# Mutating a minibinder against Solitalea alpha-ribazole phosphatase

Our target was alpha-ribazole phosphatase from Solitalea, possibly a single domain of the protein.

Target sequence: MDIYLIRHSEVETDKGICYGQSDVDVNANLLNATIEHLIGFLPKQKVVYSSPLKRCALLAESLADEVYFDDYLKEMDFGNWELKAWTEIDKEELDLWMEDFVNVQASGGESFDQLHQRVATFMEEMTNEFEAENVVIISHAGVIRSILCEVLQIPLINAFKLAIDYSSVSKLKYNKGYWSVEFINHKF

Its binding site combined a largely helical surface, running from Trp86 to Phe101, with a loop around Lys15 and a region containing Arg7, Arg145 and Phe160. Against it sat a 68-residue minibinder with two helices and a short tail.

Starting binder: QKERDREEESSEADEEMEKMLEEYMEEARELVEELEKSGGGDSEDIEKALKAAERKVRVLKAFYNDME

Co-folded model of the target and the binder:
Amino acid sequence: MDIYLIRHSEVETDKGICYGQSDVDVNANLLNATIEHLIGFLPKQKVVYSSPLKRCALLAESLADEVYFDDYLKEMDFGNWELKAWTEIDKEELDLWMEDFVNVQASGGESFDQLHQRVATFMEEMTNEFEAENVVIISHAGVIRSILCEVLQIPLINAFKLAIDYSSVSKLKYNKGYWSVEFINHKF
Amino acid sequence: QKERDREEESSEADEEMEKMLEEYMEEARELVEELEKSGGGDSEDIEKALKAAERKVRVLKAFYNDME
């Protein structure tokens, strides 16, 4: 099984705002450029999974007539911090979270470990079907980093050592419980 | 004009974040000065306080930039 992890294209929102699972818009020109590159790059026969958030869904729907949306592919839930500037988030909450973002939840949201658990559940269920040769997963940087940490046995505290740019492709192979990484953060 | 205004707003957001990150480092330096003056910290305790602040700055900066 070949698995293509794709981060959505750039968003159309103010910089410095915490978005998480807030359903922000994409830059239409950058979305269209990403679609054009991916059509020429991806295999014709594929199963497409996607986060249901617009920044992923719009890309995914351009790549296949049938898309399997899964809430487990959503970005980290930042809860009460969402739509605040990072600089305006409560300092005491932010301090505790910065000490251990893996195990400390964002206020009313989730920790990175909770994101990792739901993403790992999705990956386990998806690979147990064994029906597709090519799988495409359209998702977010946190989700893609979480998957790569699991496959490469990288501690979650080190997830941000992995560069995952907008519109990038990372490719995995899976065969009977064995994982390998073909490439990470391929850009067009 | 709207594209230029967005670039100016983005630069202002970056400046605001850099100021906040520097405030974390300044707080750590102040703690180190108090430890040195009171004779309560050895070099290991001082190094731990600075590294803790640097780790927080690195984490916040990573999440800030990842939401671009």

Every structure and outcome here was computed, and no affinity was measured. A script chose the binder mutations, and each mutant was compared with the parent, the best design up to that point.

## 1. D14Y and K56R

D14Y and K56R in the binder were expected to lower affinity sharply. In the parent, Asp14 on the first helix formed a salt bridge with target Lys15, and Lys56 on the second formed one with target Glu99. Tyrosine removes a charge, while arginine keeps one. The mutant could not be placed reliably on the target, so neither mutation could be singled out.

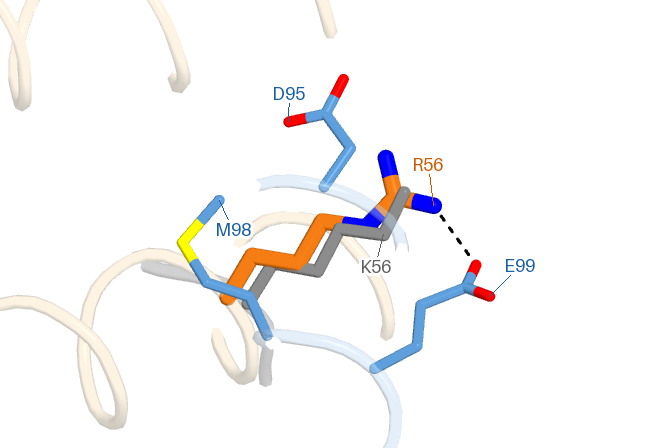
K56R near target Asp95, Met98 and Glu99, with the old side chain gray, the new one orange and target residues blue. Dashes in these pictures mark polar contacts in a single prediction; a bond that most other predictions lack is treated as absent in the text.

## 2. E16R and Y64W

E16R and Y64W rendered the binder less potent in the prediction. Arg16 still rested against target Thr87 but lacked the glutamate's hydrogen bond. Trp64 kept the tyrosine's target neighbors, Lys15, Gly16 and Trp86. Nearby, binder Leu60 lost target Leu94 and binder Phe63 lost target Phe101, so the larger ring may have displaced the second helix.

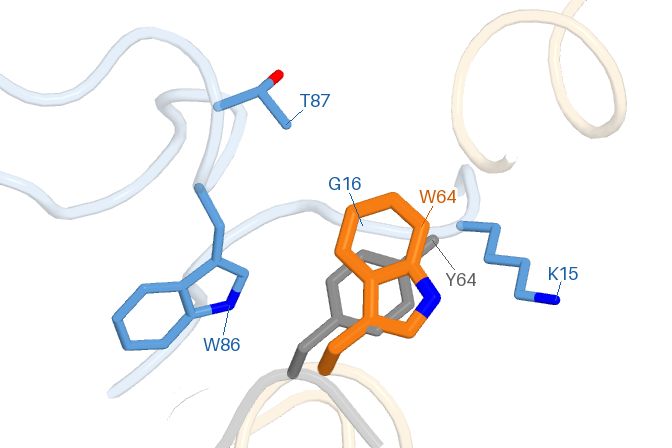
Y64W beside target Lys15, Gly16 and Trp86.

## 3. K56Y and M67Q

With K56Y and M67Q, the binder's predicted affinity fell. Tyr56 traded the salt bridge to target Glu99 for a hydrogen bond to Asp95. In the tail, Gln67 gave up methionine's packing against target Tyr19 and Trp86, instead touching Lys15 and making a backbone hydrogen bond with Tyr166. Binder Tyr24, Glu27 and Val59 each lost a partner on the target's helical surface, perhaps crowded by the new ring.

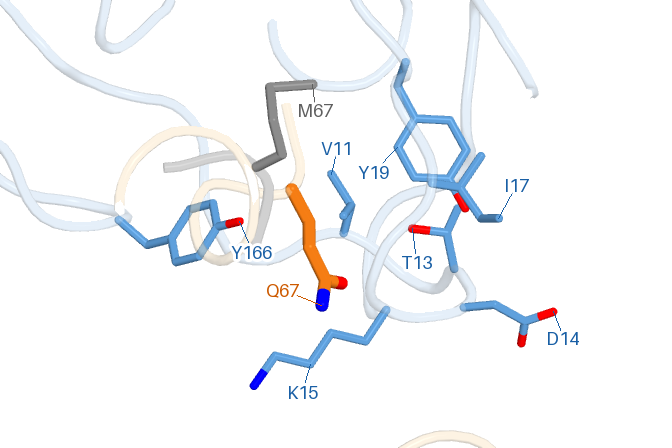
M67Q among target Lys15, Tyr19 and Tyr166.

## 4. D66E and E68I

D66E and E68I were worth a look, because they hardly moved predicted binding. Glu66, late in the second helix, preserved the aspartate's salt bridges to target Arg7 and Arg145. Ile68 lost the glutamate's links to target Lys15 and Tyr166 and only grazed the surface. The terminal acid appeared dispensable, unless the two mutations offset each other.

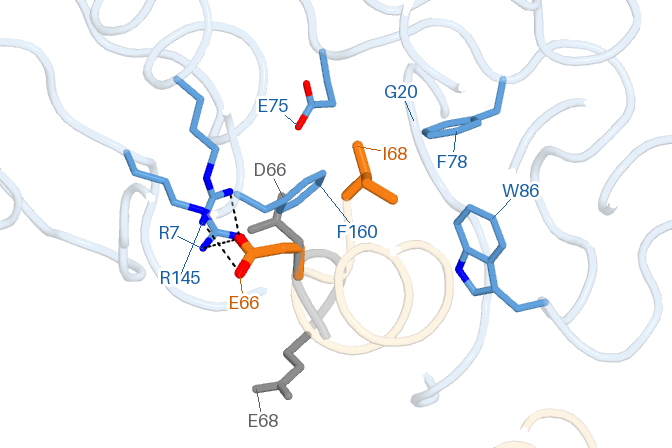
D66E and E68I near target Arg7, Arg145 and Phe160.

## 5. E16K and M67Q

E16K and M67Q were expected to raise affinity, and this mutant became the parent. Lys16 lost the hydrogen bond to target Thr87 and scarcely reached it. Gln67 again exchanged hydrophobic packing for a backbone hydrogen bond with target Tyr166. These contacts did not readily explain the gain, but M67Q's presence here cast suspicion on K56Y in mutant 3.

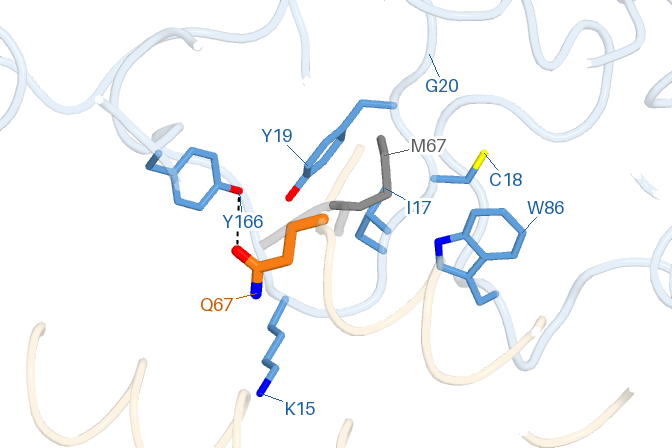
M67Q near target Tyr19, Trp86 and Tyr166.

## 6. K56T and F63I

K56T and F63I made the modelled binder far less potent. Thr56 stayed against target Met98 but lost the salt bridge to Glu99. Binder Phe63 had nestled among target Phe78, Trp86, Trp97, Phe101 and Phe160, and isoleucine no longer reached Phe78 or Phe101. A short, branched side chain probably filled this aromatic pocket less well than a flat ring, although K56T may have contributed.

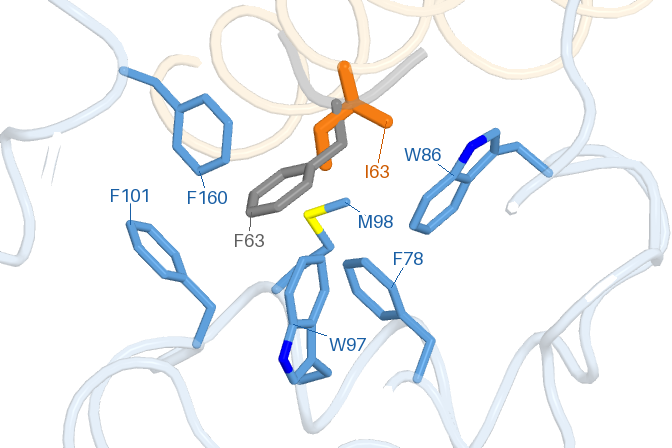
F63I amid target Phe78, Trp86, Trp97, Phe101 and Phe160.

## 7. M20S and D66Q

The binder was next modified through M20S and D66Q, and its computed affinity dropped. Met20 had lain against target Thr87, which serine only brushed. Gln66 still hydrogen-bonded to target Arg7 and Arg145, but a neutral amide cannot form their salt bridges. Lost packing and lost charge were both plausible causes.

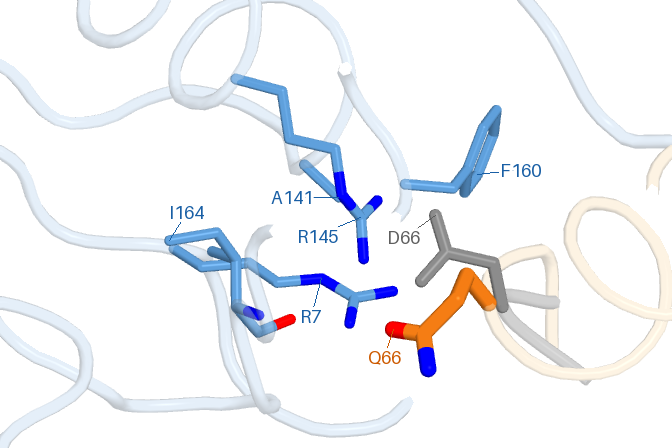
D66Q beside target Arg7, Arg145 and Phe160.

## 8. D14T and F63V

D14T and F63V impaired predicted binding. Thr14 lost the salt bridge to target Lys15 and found no lasting partner. Of the target's aromatic pocket, Val63 retained only Trp86. This again suggested that the pocket suited a ring, though the penalty was milder than in mutant 6, so side-chain size alone could not explain both results.

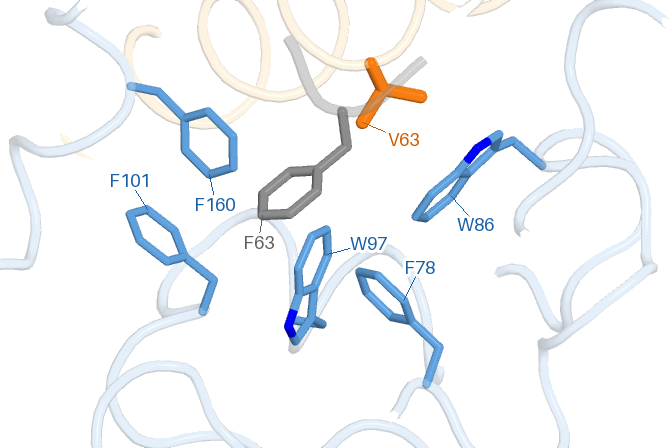
F63V with target Phe78, Trp86, Trp97, Phe101 and Phe160.

## 9. E9Q and A62N

E9Q and A62N were expected to strengthen binding, and both passed into a new parent. Glu9, on the first helix, had sat close to another acid, target Asp14. Gln9 packed against that residue and hydrogen-bonded to the backbone of target Lys15. Asn62 touched target Phe160, as alanine had. Relief of charge repulsion was the likeliest explanation, though E9Q was never tested alone.

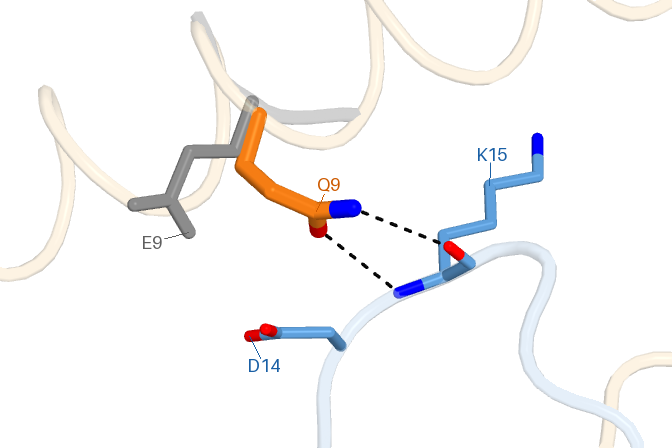
E9Q next to target Asp14 and Lys15.

## 10. S10Y and Q67L

S10Y and Q67L left the binder less potent, according to the prediction. Tyr10 leaned on target Lys15, as serine had. Leu67 kept the backbone bond with target Tyr166 and added packing and a backbone bond with Tyr19. However, binder Gln9 lost its hold on the target loop. The bulky tyrosine next door may have disturbed it, outweighing any benefit at the tail.

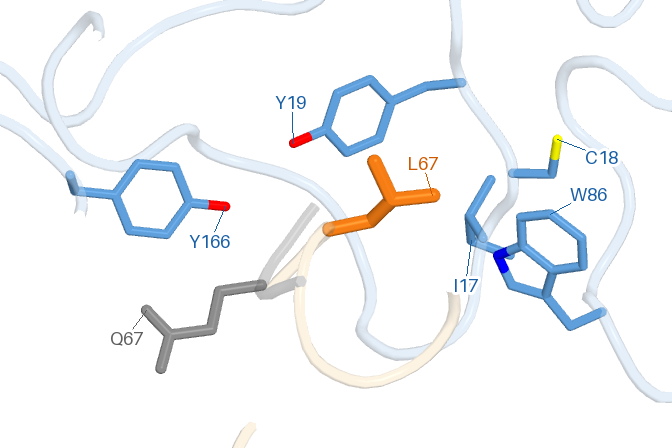
Q67L near target Tyr19 and Tyr166.

## 11. Y24L and D66E

With Y24L and D66E, the binder's modelled affinity held steady. Leu24 took over tyrosine's contact with target Met98, and Glu66 again paired with target Arg7 and Arg145. The salt bridge from binder Glu27 to target Lys91 disappeared at little apparent cost. Both mutations preserved the relevant chemistry, but the parent stayed unchanged.

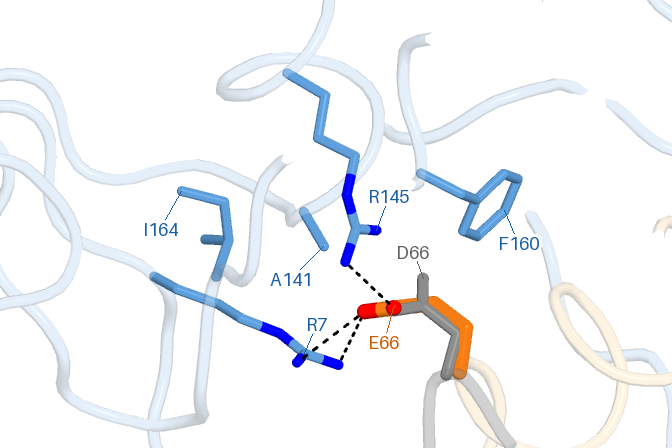
D66E near target Arg7, Ala141 and Arg145.

## 12. S10I and K56S

S10I and K56S deserved a look, because they improved predicted binding, making this mutant the parent. Ile10 packed against target Lys15, plausibly offering its long carbon chain more hydrophobic surface than serine had, and binder Gln9 now packed there too. Ser56 kept target Met98 while surrendering salt bridges to Asp95 and Glu99. Those bridges seemed unnecessary, perhaps because exposed charges are already well satisfied by water.

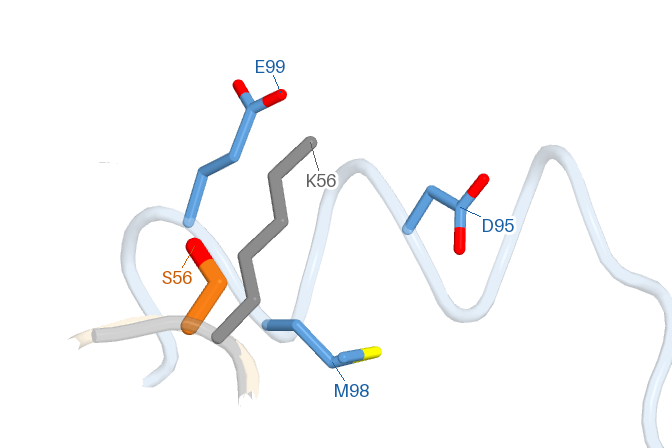
K56S opposite target Asp95, Met98 and Glu99.

## 13. A52R and Y64H

A52R and Y64H were expected to reduce affinity greatly. Arg52, on the second helix, gained a salt bridge to target Glu99 where alanine had made no stable contact. His64 only skimmed target Lys15, Gly16 and Trp86, against which tyrosine had packed, and binder Gln9 came away from the target loop. The smaller, more polar ring probably left this junction underfilled.

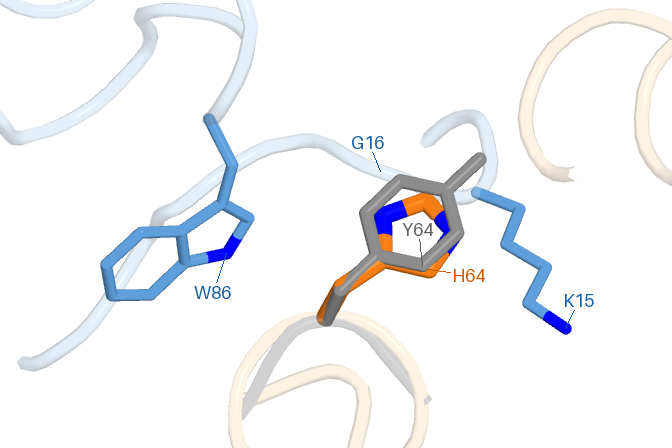
Y64H beside target Lys15, Gly16 and Trp86.

## 14. A13E and V57I

A13E and V57I lowered the binder's predicted potency. Ala13 had tucked against target Lys15, whereas Glu13 hydrogen-bonded to target Thr87 instead. Position 57 stayed at the fringe of target Met98 with either residue. The new hydrogen bond may not have repaid the lost packing and the cost of bringing a charge into the interface.

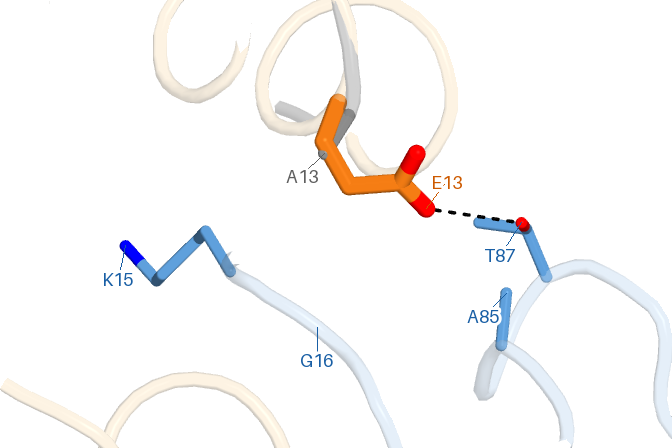
A13E near target Lys15 and Thr87.

## 15. L60K and E68F

Once modified through L60K and E68F, the binder saw its computed affinity fall steeply, and no dependable bound structure emerged. Leu60 had packed against target Trp86, Leu94 and Met98, while Glu68 had made a backbone hydrogen bond with target Tyr166. Since mutant 4 had tolerated a hydrophobic residue at 68, a charge in leucine's greasy patch was the stronger suspect.

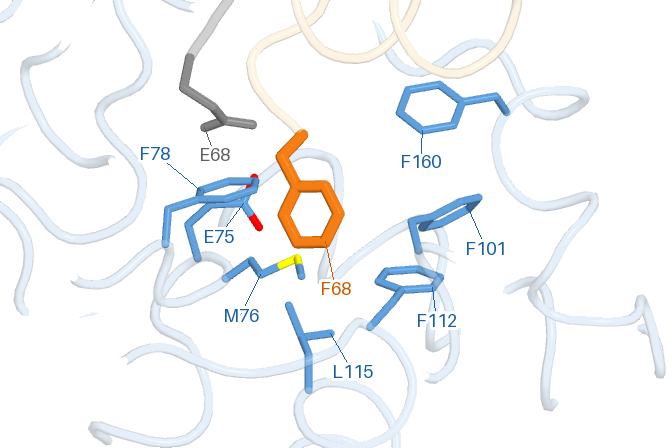
E68F, with the mutant laid onto the parent's pose, near target Phe78, Phe101 and Phe160.

## 16. M20H and A52R

M20H and A52R made little difference to predicted binding, and neither was kept. His20 maintained methionine's contact with target Thr87, Arg52 found no consistent partner, and binder Tyr64 slipped off target Trp86. Tolerance of A52R here pointed toward Y64H as the main problem in mutant 13.

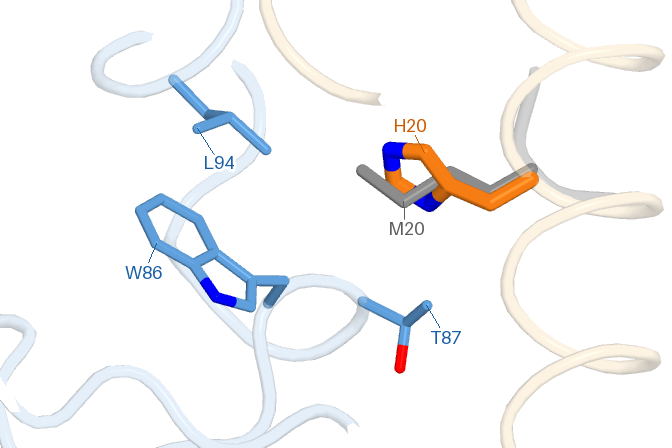
M20H near target Trp86, Thr87 and Leu94.

## What the target wants

Mutant 12 was the best design overall, carrying E9Q, S10I, E16K, K56S, A62N and M67Q. Its interface was modelled with confidence, and its predicted binding was far better than that of the starting design.

Final binder: QKERDREEQISEADEKMEKMLEEYMEEARELVEELEKSGGGDSEDIEKALKAAERSVRVLKNFYNDQE

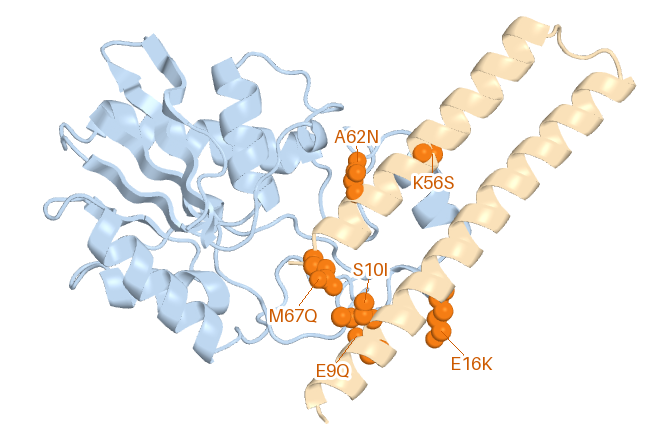
The final complex, with the target pale blue, the binder pale orange and side chains that differ from the start as orange spheres.

Because mutations came in pairs, the preferences at individual positions remained inferences. The predictions favored a hydrophobic core on the binder's second helix: Phe63 in the aromatic pocket, Leu60 against target Trp86, Leu94 and Met98, and Tyr64 between target Trp86 and the Lys15 loop. Beside that core, they favored an acid at 66, either aspartate or glutamate, facing target Arg7 and Arg145.

On the first helix, they favored neutral Gln9 near target Asp14, with Ile10, Ala13 and Asp14 of the binder gathered around target Lys15. A small serine sufficed at 56 and glutamine suited 67, while positions 20, 24, 52 and 68 allowed some variety.

The things to avoid, by these predictions, were a charge at 60, an acid at 9 or 13, loss of the acid at 14 or 66, a smaller side chain at 63, and histidine or tryptophan at 64. Extra salt bridges at the rim seemed to matter less than a well-fitted core.